The target is a single-stranded DNA-binding protein from Hydrogenophaga sp.

Target sequence: MNNVIVIQRHAHLAGAVKLEFVKGREGQLARAVLTAISNQYRGRGEEREERSIAIRWTLWGTQAEHAAEYLGKGSHVNLLGRVHNTQYQDSEGREVHGLEFTAEDIDYLDSKAKREARRARHSAHSAHNQARSKRQPAHA

Starting minibinder sequence: SKNDFKVRSKRVGDYLIAYIYNKNGEELLVIIAPKDSPDFVLKLSDGSYLYVDPKTGEVFFRD

Predicted starting complex, target first:
């Protein structure tokens, strides 16, 4: 499975990029998770599409940090990566099999202006939260 | 009649290449697997599954 390449084209993110830092072999390592949906729109009026390919991608390192900074719900991307079989036991000892998709490359298909506006909004949000946290952090 | 995706596949050298399209012919997913890769199953958003066996070249939808 490690050599199976997956390319998801014209995908849109279903939600925010979830970024965390985990302990790696060489210190902290960024890990991000995002769900990308490849949709098609069929006709007008009758219905929207709910027929899509949804893939949960994991990103590591600088790619993870960049994705969290520039991407969000609705961002337009192409993704290239690999799929791996996974096997683990849940908290009840049951064996669970699944697939893990790890992105190796992401094409950011939104315009540069759109990406920068999203980055600016993230920066403004951080400054706003900092100001609010000095008085009361009621809004988390 | 149960899924809105179409699949085509071909063997190019030592690889199986599978293409998944929507009903309008737009390419949504490309899978490139060496012929010695283990088989696997992808779950699609319409509840169906795409089965891929690079060794035999079989690619098809399931329930």
């Amino acid at each position: 499975m490690n050599n199976v390449i997956v390319i998801q084209r014209h995908a849109h993110l279903a939600g925010a990029v979830k970024l965390e830092f985990v302990k790696g072999r060489e210190g902290q390592l960024a890990r991000a998770v995002l769900t990308a949906i490849s949709n098609q729109y069929r006709g007008r009026g009758e219905e929207r599409e709910e027929r899509s390919i949804a893939i949960r991608w994991t990103l590591w390192g600088t790619q993870a940090e960049h994705a969290a900074e520039y991407l969000g719900k609705g961002s337009h991307v192409n993704l290239l990566g690999r799929v791996h079989n996974t096997q683990y036991q849940d908290s009840e000892g049951r064996e669970v099999h699944g697939l893990e998709f790890t992105a190796e490359d992401i094409d950011y298909l939104d315009s540069k202006a759109k990406r920068e506006a999203r980055r600016a909004r993230h920066s403004a949000h951080s400054a706003h939260n900092q100001a609010r946290s000095k008085r009361q952090p009621a809004h988390a | 009649s149960k899924n809105d995706f179409k699949v085509r596949s071909k063997r190019v050298g030592d690889y199986l290449i599978a293409y998944i399209y929507n009903k309008n012919g737009e390419e949504l997913l490309v899978i490139i697997a060496p012929k010695d890769s283990p088989d696997f199953v992808l779950k699609l958003s319409d509840g169906s599954y795409l089965y891929v066996d690079p060794k035999t070249g079989e690619v098809f939808f399931r329930d």

All structures and binding effects described here were predicted by computation, and none is an experimental finding.

## Design 1: E26F/V30L/L44E

The triple substitution E26F/V30L/L44E was predicted to be deleterious relative to the parent, the best design so far and here the starting sequence. The variant could not be placed reliably on the target. In the parent, binder Glu26 grazed target His10 and Gln40, Val30 paired with target Ile7, and Leu44 lay against target Ile53. A carboxylate beside that isoleucine may have been costly, but the three effects could not be separated.

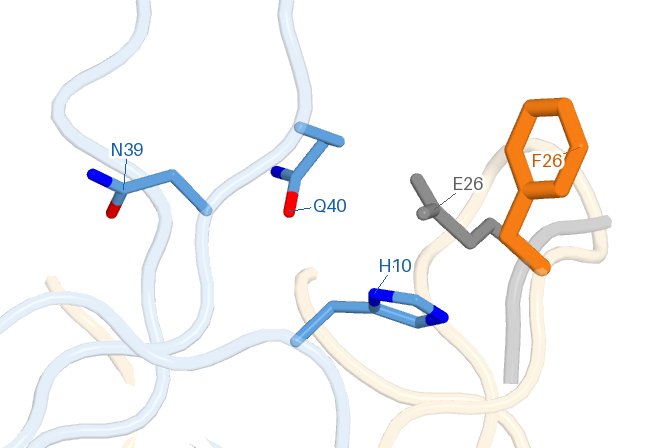
E26F is overlaid on the parent's pose near target His10, Asn39 and Gln40, with the old side chain gray, the new one orange and the target's residues blue. Throughout, dashed lines are the polar contacts of just the one model drawn; the text counts only contacts that most of the models share.

## Design 2: L42R

With L42R, the modelled interface deteriorated. Leu42, on the binder's fourth strand, had rested against target Phe101, whereas the arginine variant had no dependable binding geometry. This nonpolar site probably could not compensate for burying a charge.

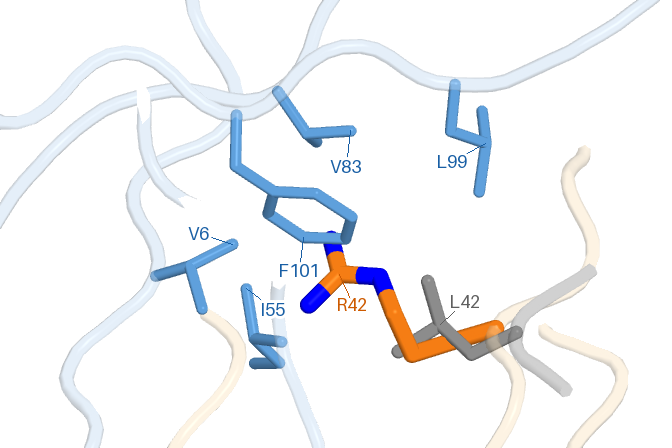
L42R is overlaid on the parent's pose among target Val6, Ile55, Val83, Leu99 and Phe101.

## Design 3: A33M

A33M was far superior by the score and became the parent. Both alanine and methionine, on the binder's third strand, contacted target Val4, but the longer, flexible side chain may have covered it more fully. Elsewhere, binder Phe40 gained contact with target Phe101 and Leu44 with target Arg51, while Ile20 lost target Ile53.

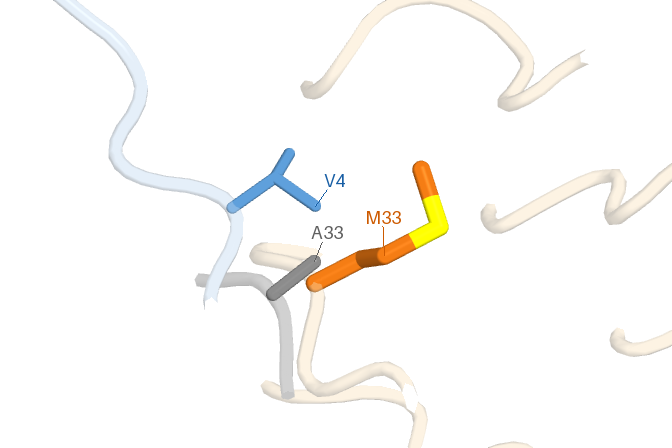
A33M is shown beside target Val4.

## Design 4: F5L

F5L was predicted to be beneficial and was carried forward. On the binder's first strand, Phe5 had touched target Asn39, Arg51, Ser52 and Ile53, and leucine kept only Arg51 and Ile53. Binder Phe40, however, now reached target Leu99. Removing the ring may have let the binder settle better overall, despite the local loss of contact.

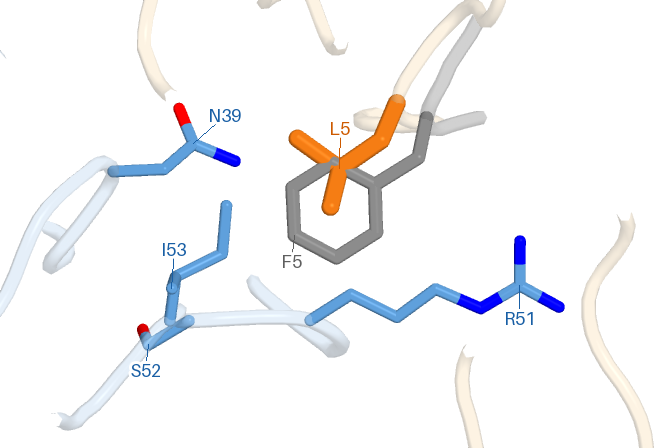
F5L is shown with target Asn39, Arg51, Ser52 and Ile53.

## Design 5: K2N

K2N was predicted to be neutral and was not kept. Lys2, in the binder's N-terminal loop, had no persistent partner, and asparagine only brushed target Arg51. The position appeared too peripheral for this exchange to matter.

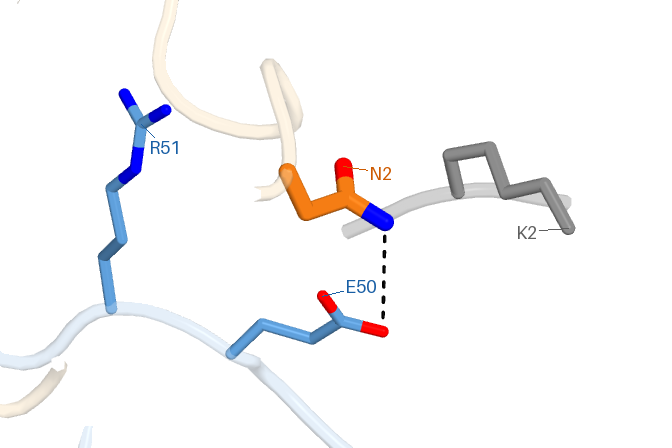
K2N is shown near target Glu50 and Arg51, with the parent overlaid on the new pose.

## Design 6: F61L

The modelled interface deteriorated sharply with F61L. Phe61, on the binder's sixth strand, had lain against target Arg51, which leucine hardly reached. An aromatic face suits arginine's flat, positively charged group, and its loss may explain the result. A new salt bridge from binder Asp63 to the same arginine did not compensate.

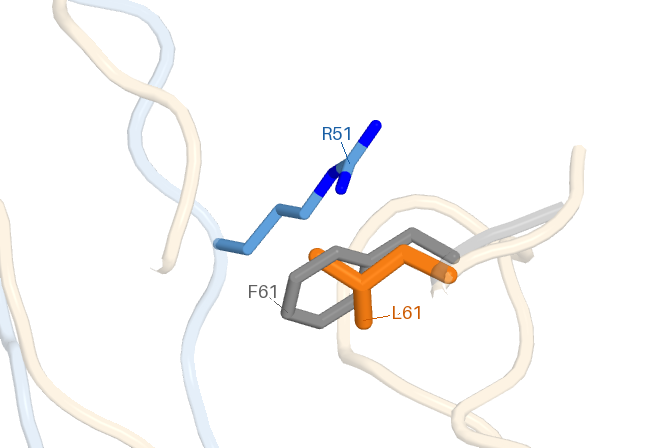
F61L is shown beside target Arg51.

## Design 7: S45T

S45T left the score essentially unchanged, so the parent stood. Like serine, threonine on the binder's fourth strand sat against target Ser52, paired with it backbone to backbone and made a further hydrogen bond to its main chain. The hydroxyl was conserved, and the added methyl seemed to make little difference.

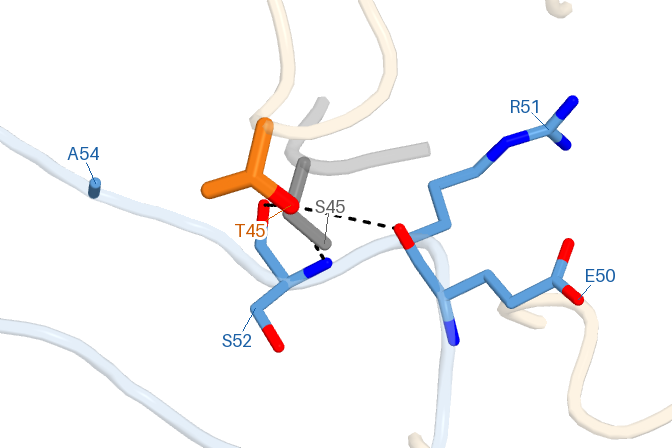
S45T is shown with target Glu50, Arg51, Ser52 and Ala54.

## Design 8: V41I

The substitution V41I was neutral in the prediction and was not adopted. Valine and isoleucine alike made only glancing contact with target Leu99. Although it lies between two interface residues on the binder's fourth strand, this position offered a larger side chain little to gain.

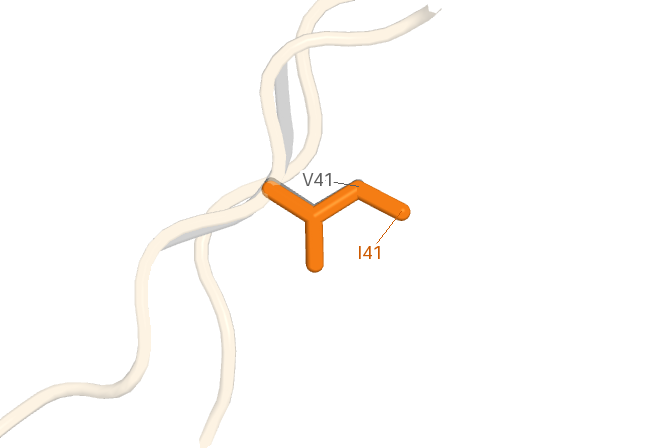
V41I is shown with no target residue close enough to be drawn.

## Design 9: L29E

L29E was far inferior by the score. Leu29, on the binder's third strand, had nestled against target Gln8 and Ile53, and with glutamate the model found no convincing arrangement of the complex. The site probably needed leucine's nonpolar shape, and shielding a carboxylate from water would have added a penalty.

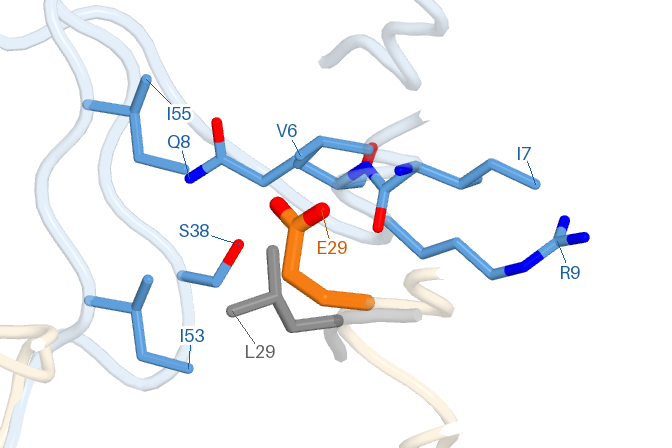
L29E is overlaid on the parent's pose near target Val6, Gln8, Ile53 and Ile55.

## Design 10: L28I/V30I/P34D

Together, L28I/V30I/P34D were predicted to be neutral, and none was retained. Binder Ile28 preserved the backbone pairing with target Arg9 and the contacts with Ser38, Asn39 and Ile53, while Ile30 still paired with target Ile7. Asp34 lost proline's contact with target Asn3, and binder Glu27 lost its salt bridge to Arg9. New hydrogen bonds from binder Lys2 to target Arg51 and from Asp4 to target Asn39 may have offset these losses.

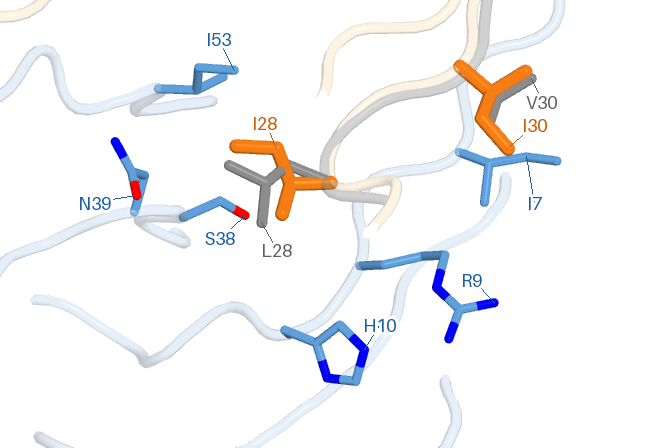
L28I and V30I are shown with target Ile7, Arg9, Ser38, Asn39 and Ile53.

## Design 11: L29V/I32V/L42F

L29V/I32V/L42F was predicted to be strongly deleterious. Binder Val29 still touched target Gln8 and Ile53. Val32 kept its backbone bond to target Ile5 but lost the side-chain contact, and Phe42 met target Leu99 where leucine had met Ile55. Binder Val30 also stopped pressing against target Ile7. All three replacements were hydrophobic, which suggests a problem of fit, though no single one could be blamed.

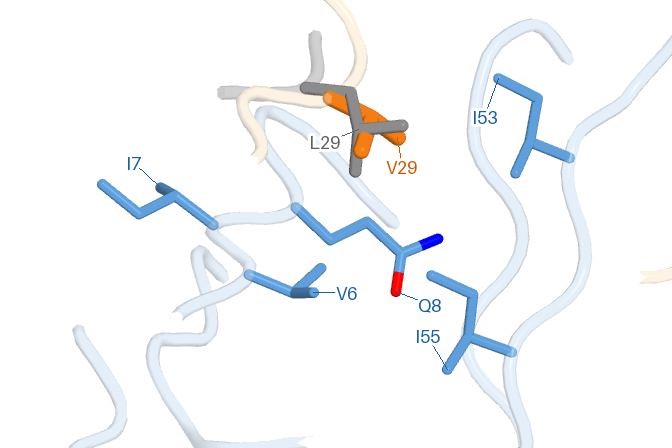
L29V is shown with target Val6, Ile7, Gln8, Ile53 and Ile55.

## Design 12: V30I/S45T/D46Q

The modelled interface improved with V30I/S45T/D46Q, which became the parent. Binder Ile30 kept the backbone bond to target Ile7 without the side-chain contact, and Thr45 maintained serine's bonds to target Ser52. In the following loop, Asp46 had touched target Glu50 and formed a salt bridge with Arg51, whereas Gln46 lay against Glu49 and Arg51. Binder Asp4 gained contacts with Glu50 and Arg51, including a hydrogen bond to the arginine's backbone, while Glu27 lost its salt bridge to target Arg9.

Removing a negative charge near two target glutamates may have helped. However, D46Q was never tested alone, so the gain belonged to the combination.

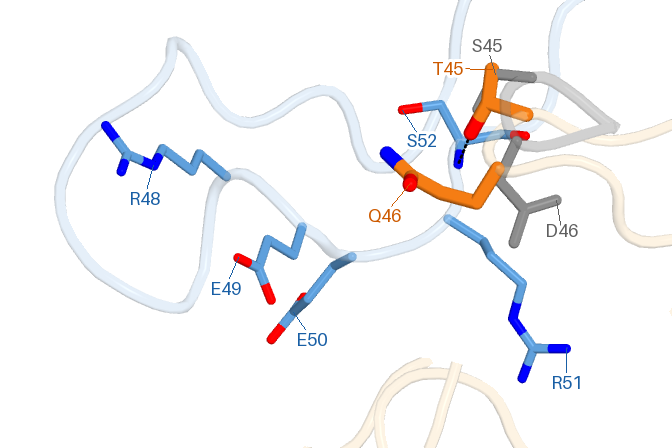
S45T and D46Q are shown along target Arg48, Glu49, Glu50, Arg51 and Ser52.

## Design 13: L29I

L29I scored far below the parent. Isoleucine touched the same target residues as leucine, Gln8 and Ile53, so the local contacts did not explain the result. Elsewhere, binder Asp4 lost its salt bridge to target Arg51 and Leu28 lost target Ser38, while Leu5 and Ile20 gained target Ile53 and binder Asn3 gained Arg51. Branching closer to the backbone may have shifted how the binder sat.

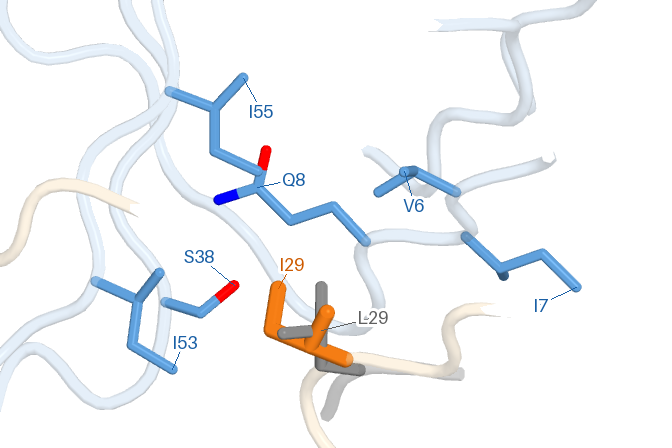
L29I is shown among target Val6, Gln8, Ser38, Ile53 and Ile55.

## Design 14: L5M/N22S/L29Y

For L5M/N22S/L29Y, the predicted effect was severely deleterious, and the binder's position became uncertain. In the parent, Leu5 had contacted target Arg51, Asn22 had skimmed target Asn39, and Leu29 had met target Gln8 and Ile53. Given the earlier results at position 29, the bulky tyrosine was a plausible cause, but it was not isolated.

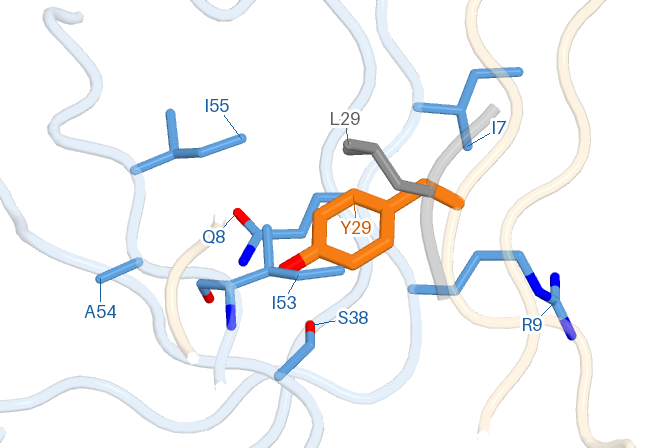
L29Y is overlaid on the parent's pose near target Gln8, Ser38, Ile53 and Ile55.

## Design 15: M33Y

M33Y caused a large deterioration of the modelled interface. Tyrosine still contacted target Val4, and binder Pro34 now did too, but binder Asp4 and Gln46 both lost their hold against target Arg51, including the Asp4 salt bridge. A rigid ring may have displaced the binder where flexible methionine could adapt. Since alanine was also inferior, size alone did not account for the preference.

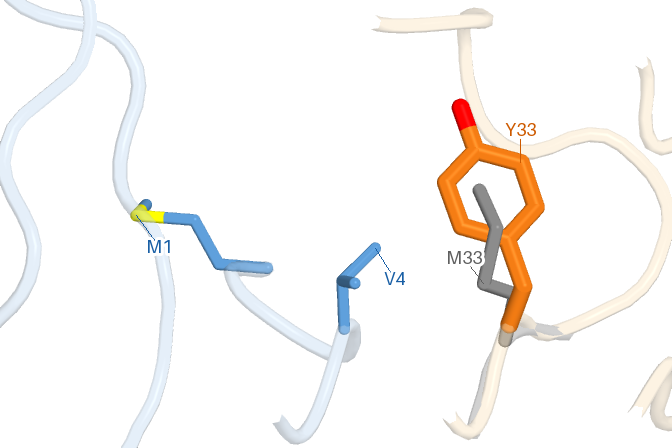
M33Y is shown with target Met1 and Val4.

## Design 16: D4L/L42K/L44R

D4L/L42K/L44R was markedly inferior by the score and gave no trustworthy model of the complex. It removed binder Asp4's salt bridge to target Arg51, placed lysine where Leu42 had contacted target Ile55 and Phe101, and put arginine where Leu44 had lightly touched target Arg51, Ser52 and Ile53. Each change could have contributed, and the charge at position 42 echoed L42R.

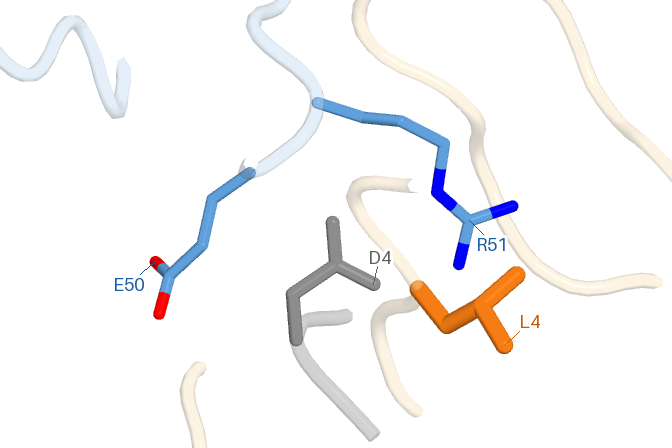
D4L is overlaid on the parent's pose beside target Glu50 and Arg51.

## Design 17: L28E

L28E was predicted to be highly deleterious. Binder Glu28 retained the backbone pairing with target Arg9 and the contacts with Ser38 and Asn39, even adding a hydrogen bond to the Asn39 backbone, but it lost Ile53. Binder Asp4 also lost contacts with target Glu50 and Arg51. Isoleucine had preserved the Ile53 contact in a neutral combination, suggesting that nonpolar coverage mattered more here than an extra hydrogen bond.

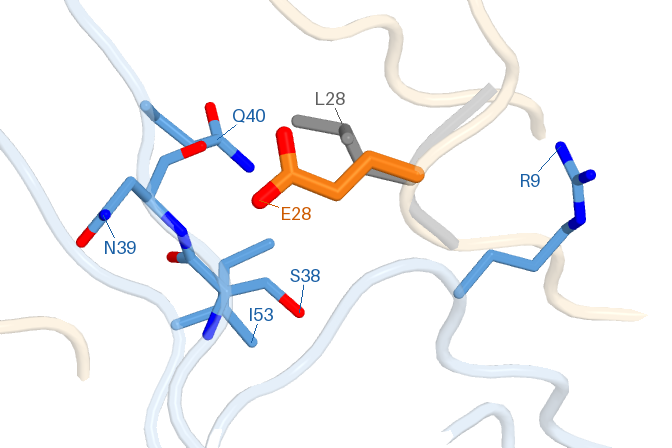
L28E is shown with target Arg9, Ser38, Asn39, Gln40 and Ile53.

## The resulting binder

The best was design 12, carrying F5L/V30I/A33M/S45T/D46Q. It was far superior to the starting design by the score, and its interface was predicted with confidence.

Final sequence: SKNDLKVRSKRVGDYLIAYIYNKNGEELLIIIMPKDSPDFVLKLTQGSYLYVDPKTGEVFFRD

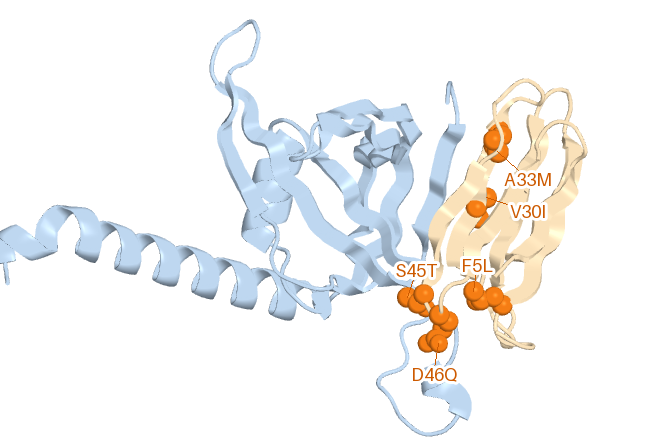
The whole final complex is shown with the target pale blue, the binder pale orange and the side chains that differ from the start as orange spheres.

## What the target asks of a binder

The predictions favored a binder that pairs with the target's backbone: binder positions 28, 30 and 32 with target Arg9, Ile7 and Ile5, and a serine or threonine at 45 with target Ser52. Around this framework they favored well-fitted hydrophobic side chains. These were leucine at 29 and leucine or isoleucine at 28 against target Ile53, methionine at 33 against Val4, and Phe40 and Leu42 against the patch formed by target Ile55, Val83, Leu99 and Phe101.

Target Arg51 was the other focus. The favored design surrounded it with an aromatic ring at binder position 61, leucine at 5, an acidic Asp4 and a neutral Gln46, although the last two were not tested individually.

The predictions argued against charges at binder positions 28, 29 and 42, tyrosine at 33, and replacing the ring at 61 with leucine. Position 29 appeared especially strict, since even an isomer of leucine was strongly disfavored.